# Side-chain substitutions in a minibinder against CinA

The target is damage-inducible protein CinA from Pseudomonadota, and the sequence used may represent a single domain of the protein.

Target sequence: MTNENPMQELLQELSKLLIGKNIKLVTVESCTGGLVGKIITDQAGSSGWYESGFITYSNEAKHKLVGVDTQLLESFGAVSEQVASAMAFGACKLFPNCISLSITGIAGPGGGSDEKPVGLVYLSVCYSGHSKTVKCLFDGSRDAVRQSALQKGLDLLNDFLTNLNHV

The site spans helical residues of CinA, including Q71, L72, F76, E81, Q82, S85, F89 and K93, and a neighbouring loop and strand carrying S128 to S131. It offers exposed hydrophobic side chains interspersed with charged and polar groups. The binder is a helical protein of 78 residues.

Starting binder sequence: QAEMTEAQRELEEAFDLFKEGMEEARELIDEGDSEEGLELIERVIEELSENHPNAKAFIEMMEYHKEQLVEEHEEAEQ

Co-folded model of the target and the binder:
């Protein structure tokens, strides 16, 4: 009897990809507040494919924990393509055999502007120095934005790992 | 004011070079053209270093990618 739980299917596929390639995952969360790490560690056996999670909630934490250059934070703000890329890169450099996923955004209900509205989220994936960063604009409540960011992060990881050709 | 806007614009241009270079290098590597991908990375590093010297973060990211590719090639040659 199968459950129709798309999130569980994504997590199962992700674990198989990571274990099969002998790569572990490290996450760098901001607006999601630890939701991604929580969902991953809910999975039995996740210690076999999940390395660590950072919750870099402040700009200082982004700099101190994963090495985001303060010039990028000052020039572009935490919710930017540049900072999302740097977050993932920093984690990837700290854990060279890992793929990293970073998430920074504005979950709301406050904190948005005309230029950076509520629901704006940047996600980035980095492995072995190669990275991909995406910009998303999610609808709904604070929780809906965070859940959508989680879903998109898992999709991005699966797509990235599926397209790796080196192993 | 204008200096702040210009400095941000220059960093945005540097990031665009970095991002486009990473995407193109990935495509070349995926097609089996790893040597050409590495050459592209080296050209992007040179462009960033010569014309965007304030983009140290992006130069570092590209240099790290280059180092990883060189290590992979050396391991494959044994």
């Amino acid at each position: 009897m199968t459950n129709e739980n798309p999130m569980q299917e994504l997590l199962q596929e992700l674990s198989k990809l990571l274990i099969g390639k002998n790569i572990k995952l490290v996450t760098v969360e901001s607006c999601t507040g630890g939701l991604v790490g929580k969902i991953i560690t809910d999975q039995a056996g996740s210690s076999g494919w999940y390395e660590s999670g950072f919750i870099t909630y402040s700009n200082e934490a982004k700099h101190k924990l994963v090495g985001v250059d303060t010039q990028l934070l000052e020039s572009f703000g935490a919710v930017s393509e540049q900072v999302a890329s740097a977050m993932a890169f920093g984690a990837c450099k700290l854990f060279p055999n890992c793929i990293s996923l970073s998430i920074t955004g504005i979950a709301g209900p406050g904190g948005g502007s005309d230029e950076k509205p509520v629901g704006l989220v940047y996600l980035s994936v980095c492995y072995s120095g190669h990275s991909k960063t995406v910009k998303c604009l999610f609808d709904g409540s604070r929780d809906a934005v965070r859940q959508s960011a989680l879903q998109k992060g898992l999709d991005l990881l699966n797509d990235f790992l599926t397209n790796l050709n080196h192993v | 004011q204008a200096e702040m806007t210009e400095a941000q614009r220059e960093l945005e241009e540097a990031f665009d070079l970095f991002k486009e270079g990473m995407e193109e290098a990935r495509e070349l590597i995926d097609e089996g053209d790893s040597e050409e991908g590495l050459e592209l990375i080296e050209r992007v590093i040179e462009e960033l270093s010569e014309n965007h010297p304030n983009a140290k973060a992006f130069i570092e990211m590209m240099e790290y990618h280059k180092e990883q590719l060189v290590e992979e090639h050396e391991e494959a040659e044994q």

Initially, binder helix 1 meets target F76 through Q8, L11 and E12, the E81 region through F15 and K19, and H130 through M22 and R26. Binder helix 3 runs from target D69 and L72, past F89 and K93, to S128 and G129.

All structures and binding effects described here are computed, not measured. Each variant is compared with the parent sequence, meaning the best design up to that point. Substituted positions always belong to the binder.

## E to P at position 6 and L to I at position 17

This variant ranks about level with the parent sequence, and neither substitution is kept. Both positions lie in helix 1 and make no lasting contact with CinA before or after the change. Proline usually disrupts helices, but is probably tolerated this close to the start of one. Elsewhere, binder H65 gains a hydrogen bond to the backbone of target S128, without an evident benefit.

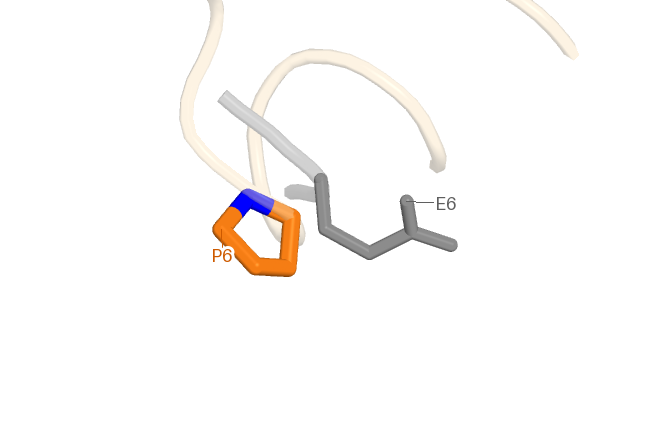
E to P at position 6, with the old side chain in gray and the new one in orange; target residues, blue in these close-ups, are too distant to appear. Dashes in these pictures mark polar contacts in a single prediction; a bond that most other predictions lack is treated as absent in the text.

## E to Q at position 12 and F to R at position 15

Predicted binding is far weaker with this pair, and the parent sequence stands. In the parent, E12 rests against target F76, while the F15 ring lies across target E81, Q82 and S85. The variant cannot be placed reliably on CinA, so its contacts are unknown. Arginine might seem a natural partner for E81, but binder K19 already pairs with that residue, and a flexible, charged chain may be a poor replacement for a flat ring.

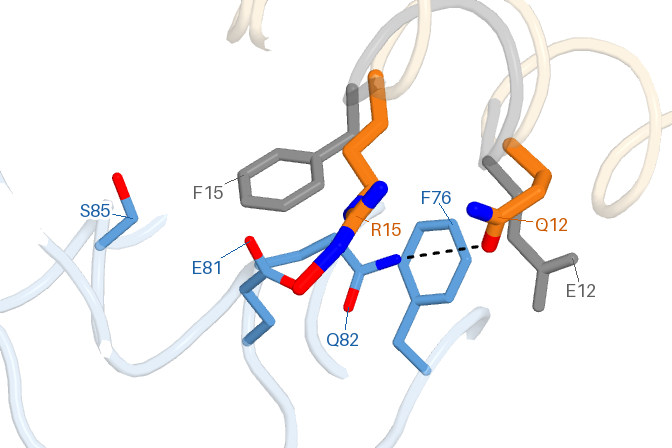
F to R at position 15 and E to Q at position 12, with target F76, E81, Q82 and S85.

## L to M at position 11 and E to Y at position 60

The variant scores below the parent sequence and is set aside. In helix 1, M11 touches target Q71 and F76 just as leucine does. In helix 3, Y60 keeps the contact with target F89, but replaces the salt bridge to K93 with packing and a hydrogen bond. Nearby, binder M61 loses contact with target A86. The lost charge pair, the shifted packing or the greater flexibility of methionine could each contribute.

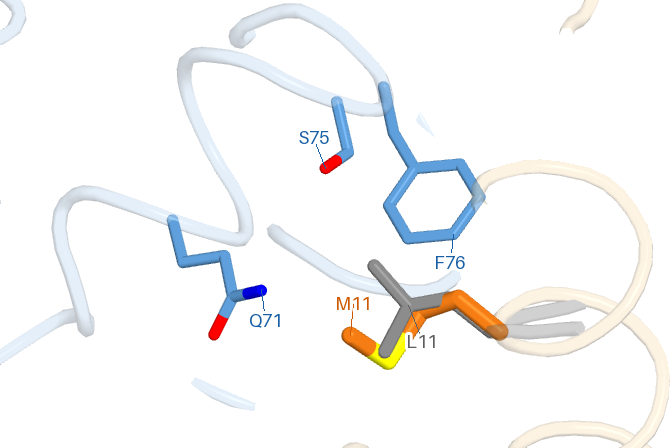
L to M at position 11, with target Q71, S75 and F76.

## F to M at position 15 and Q to K at position 68

Together these substitutions are predicted to weaken binding, so neither is retained. M15 still reaches target E81 and Q82 but no longer S85, while K68 in helix 3 touches target S128 as glutamine does. Methionine plausibly covers this surface less well than a rigid ring, although a cost from the added positive charge at position 68 cannot be excluded.

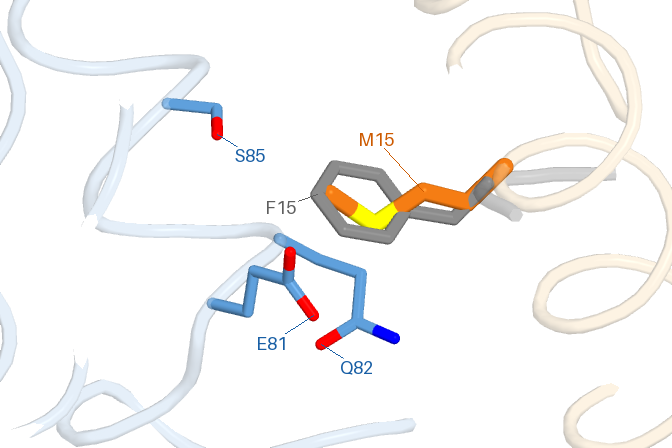
F to M at position 15, with target E81, Q82 and S85.

## F to L at position 15 and E to M at position 72

This design is expected to be a much weaker binder than the parent sequence and is discarded. No dependable binding arrangement emerges. Leucine preserves the hydrophobic character of position 15 but lacks the broad face that spans target E81, Q82 and S85. Methionine, near the end of helix 3, gives up the carboxylate with which E72 hydrogen-bonds to target S128. Both helices are altered, and either change could be responsible.

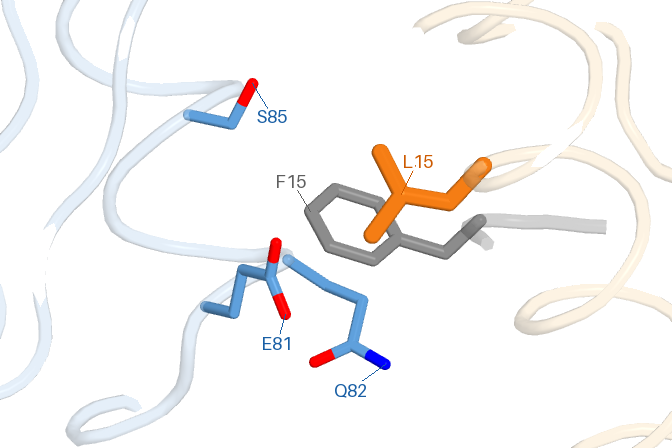
F to L at position 15, with target E81, Q82 and S85.

## F to M at position 15 and Y to F at position 64

The pair ranks worse, leaving the parent sequence unchanged. M15 again misses target S85. F64, lacking the tyrosine hydroxyl, stays against target F89 and K93, leaves G129 and reaches C92 and P96 instead. These new contacts do not rescue the variant. Two designs containing M15 have now fallen behind, which points toward methionine as a liability and leaves the effect of F64 unresolved.

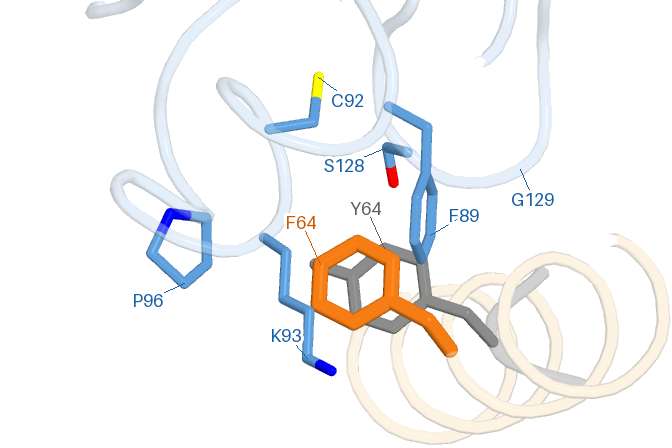
Y to F at position 64, with target F89, C92, K93, P96, S128 and G129.

## F to P at position 15 and A to D at position 57

The variant scores far below the parent sequence and is not pursued. Its position on CinA is uncertain. Proline removes the ring at position 15 and a backbone hydrogen-bond donor from the middle of helix 1. In helix 3, the small A57 sits against target D69 and L72, where aspartate would bring a negative charge close to both another carboxylate and a hydrophobic side chain. Either effect could disrupt the interface.

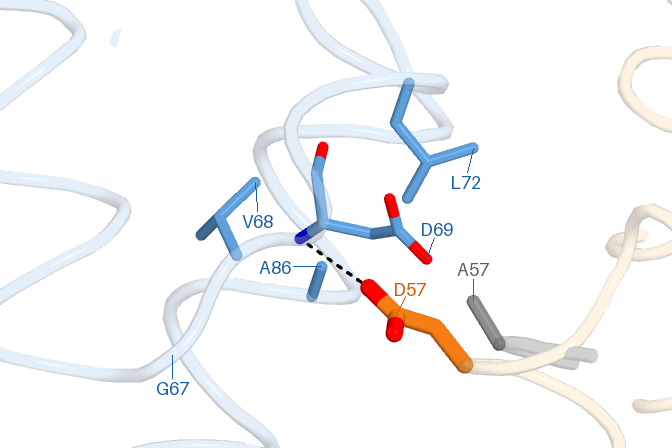
A to D at position 57, with target G67, V68, D69, L72 and A86.

## F to P at position 15 and F to T at position 18

Here too predicted binding is much weaker, and the parent sequence remains. The complex again has no well-defined arrangement. F18 makes no persistent contact with CinA, so threonine would probably act through the binder's own fold, perhaps because its branched side chain suits a helix poorly. Proline at position 15, shared with the previous variant, is the simplest explanation for both results.

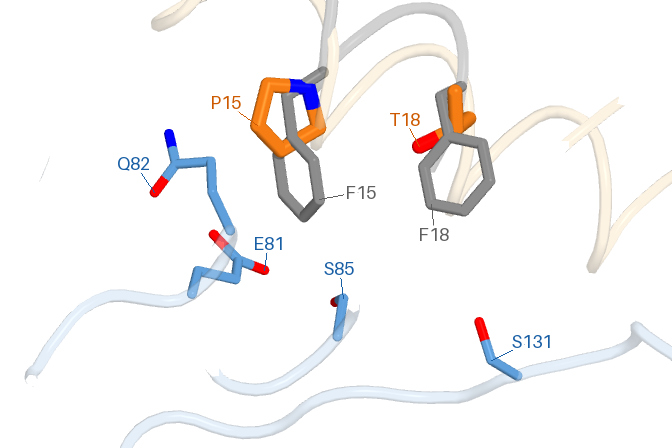
F to P at position 15 and F to T at position 18, laid onto the parent's pose, with target E81, Q82, S85 and S131.

## F to Y at position 15 and E to Q at position 60

Predicted binding is essentially unchanged, and the parent sequence is kept. Y15 lies against target E81 and Q82, loses S85 and adds a hydrogen bond to E81. Q60 forms no salt bridge with target K93 and only grazes F89. A gain at one position may offset a loss at the other, or both may matter little. The result suggests that an aromatic ring at position 15 matters more than contact with S85 itself.

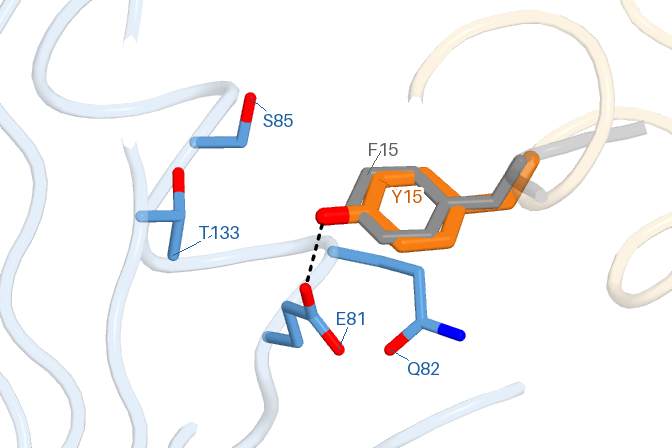
F to Y at position 15, with target E81, Q82, S85 and T133.

## N to Y at position 54 and Y to L at position 64

This combination ranks far worse than the parent sequence and is dropped. In the loop before helix 3, Y54 turns a marginal contact with target Q71 into a firmer one. L64 retains target F89 and K93 but loses G129. The modest contact changes do not explain so large a decline. Leucine may cover F89 less effectively than a ring, or the loop may depend on asparagine for its shape.

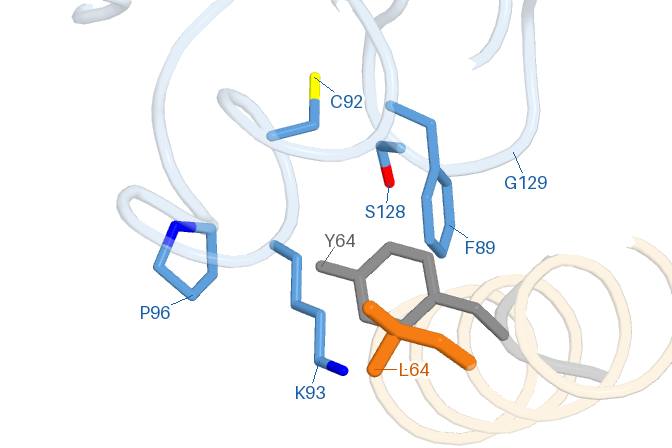
Y to L at position 64, with target F89, C92, K93, P96, S128 and G129.

## E to Q at position 12 and H to D at position 65

These substitutions are predicted to strengthen binding, and both enter the parent sequence. Q12 keeps the contact with target F76 and adds a hydrogen bond to Q82; unlike glutamate, its amide can donate as well as accept. D65 touches target G129 as histidine does. Elsewhere, binder R26 gains hydrogen bonds to the backbone of target G129 and to S131, and binder L69 settles against target H130.

The smaller, acidic D65 may let this end of the binder seat more closely, but neither substitution can be credited alone. The presence of Q12 here also suggests that arginine at position 15 was the greater problem in their earlier pairing.

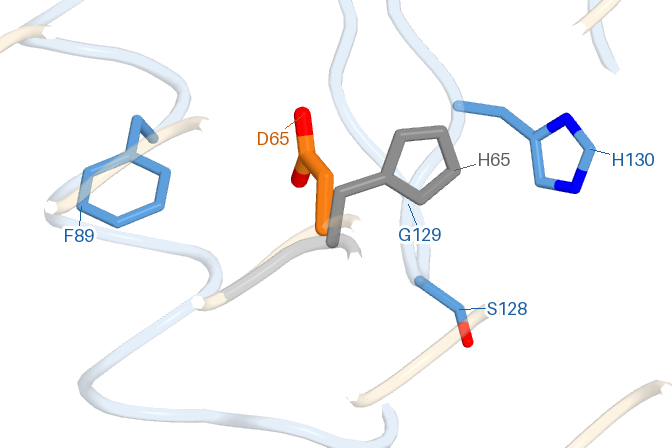
H to D at position 65, with target F89, S128, G129 and H130.

## Q to S at position 1 and F to M at position 18

The variant scores above the parent sequence and replaces it, carrying Q12 and D65 forward. Neither the N-terminal residue nor position 18 in helix 1 holds a steady contact with CinA, before or after substitution. The contacts therefore do not explain the gain. Methionine may adjust how the binder's helices fit together, but this is conjecture.

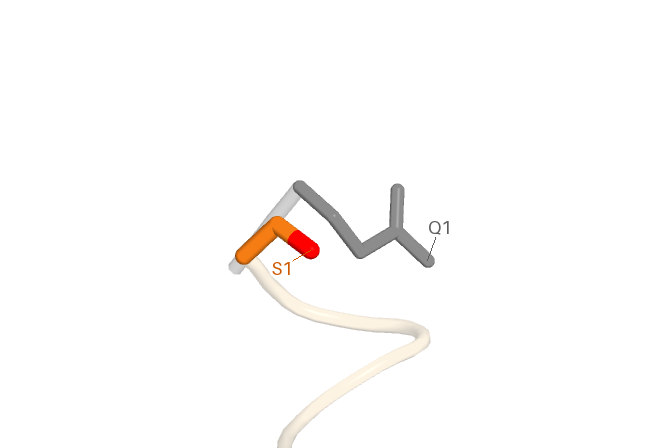
Q to S at position 1, with no target residue near enough to be drawn.

## Y to H at position 64 and L to V at position 69

A much weaker binder is expected from this pair, and the parent sequence is retained. In the current parent, Y64 lies against target F89 and K93, and L69 against G129 and H130. The smaller H64 keeps only F89, and V69 loses steady contact altogether. Binder R26 also loses its hydrogen bonds to target G129 and S131, and binder E72 loses one to H130. Shortening both helix 3 side chains appears to loosen this whole region, including polar contacts made by unchanged residues.

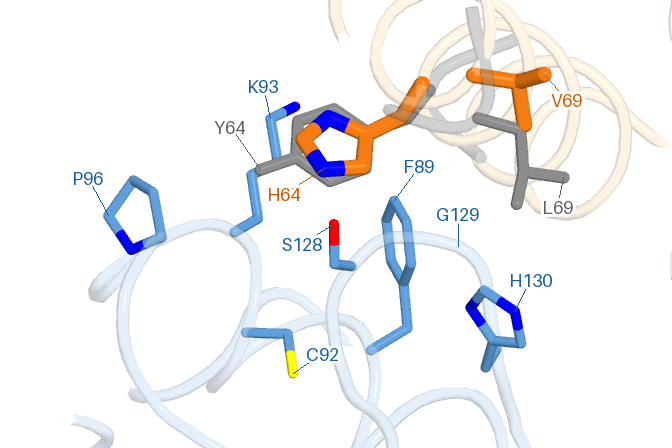
Y to H at position 64 and L to V at position 69, with target F89, C92, K93, P96, S128, G129 and H130.

## L to A at position 11 and E to P at position 60

This variant ranks far worse and is not adopted. A11 still touches target F76 but no longer reaches Q71. E60 only brushes target F89 in the current parent, and P60 does the same, so little direct contact is lost there. Proline may instead distort helix 3 beside the interface residue M61, while alanine probably leaves the Q71 and F76 patch underfilled.

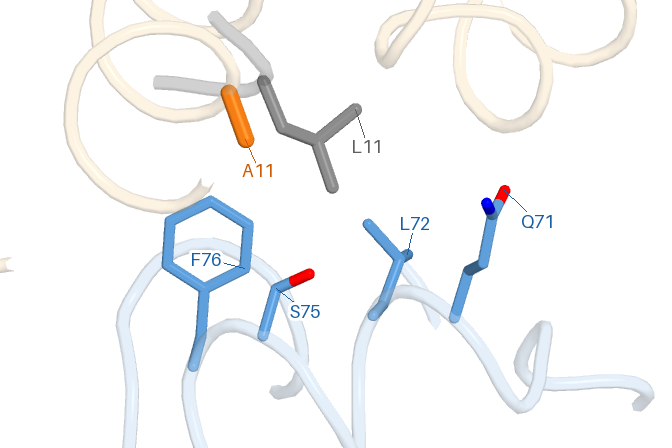
L to A at position 11, with target Q71, L72, S75 and F76.

## F to I at position 15 and Y to D at position 64

Predicted binding is far weaker, so the parent sequence is left as it is. No reliable placement on CinA is obtained. The parent's F15 covers target E81 and Q82, and its Y64 covers F89 and K93. Branched isoleucine and short, charged aspartate remove a ring from each helix. Any attraction between D64 and target K93 is apparently insufficient to compensate.

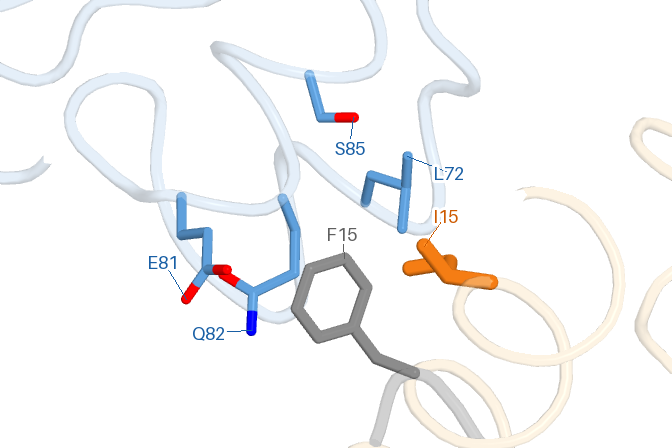
F to I at position 15, with target L72, E81, Q82 and S85.

## The resulting design and the preferences of CinA

The best design combines Q to S at position 1, E to Q at position 12, F to M at position 18 and H to D at position 65. It ranks far better than the starting sequence, and its interface is predicted with confidence.

Final binder sequence: SAEMTEAQRELQEAFDLMKEGMEEARELIDEGDSEEGLELIERVIEELSENHPNAKAFIEMMEYDKEQLVEEHEEAEQ

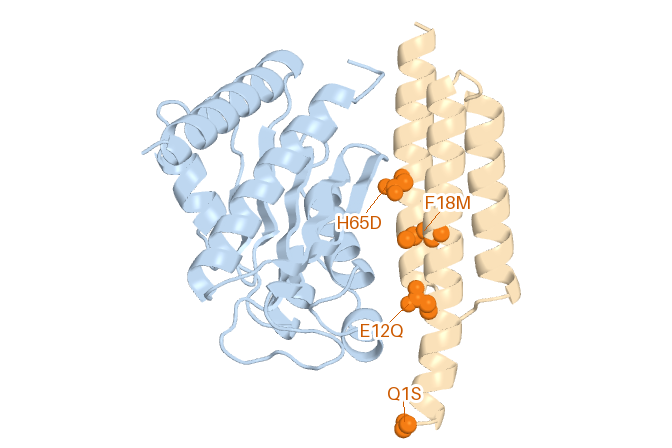
The final complex, with CinA in pale blue, the binder in pale orange and the side chains that differ from the start as orange spheres.

Because substitutions come in pairs, preferences at single positions are inferences. On helix 1, the predictions favor leucine at position 11 against target Q71 and F76, glutamine at 12 to hydrogen-bond with Q82, and phenylalanine, or possibly tyrosine, at 15 over E81 and Q82. In the final model, binder K19 pairs with target E81, R26 hydrogen-bonds to G129 and S131, and D30 to N165.

On helix 3, they favor tyrosine at position 64 against target F89 and K93, aspartate at 65 beside G129, and leucine at 69 to reach H130. Binder A57, F58 and M61 supply further packing, and E72 hydrogen-bonds to target H130 and H166. The modelled interface persists without the initial salt bridge from position 60.

The predictions disfavor non-aromatic residues at position 15, smaller side chains at 11, 64 and 69, and proline within the contacting stretches of either helix. Overall, they favor intact helices that lay broad aromatic and hydrophobic side chains on CinA, with polar groups placed to hydrogen-bond around them.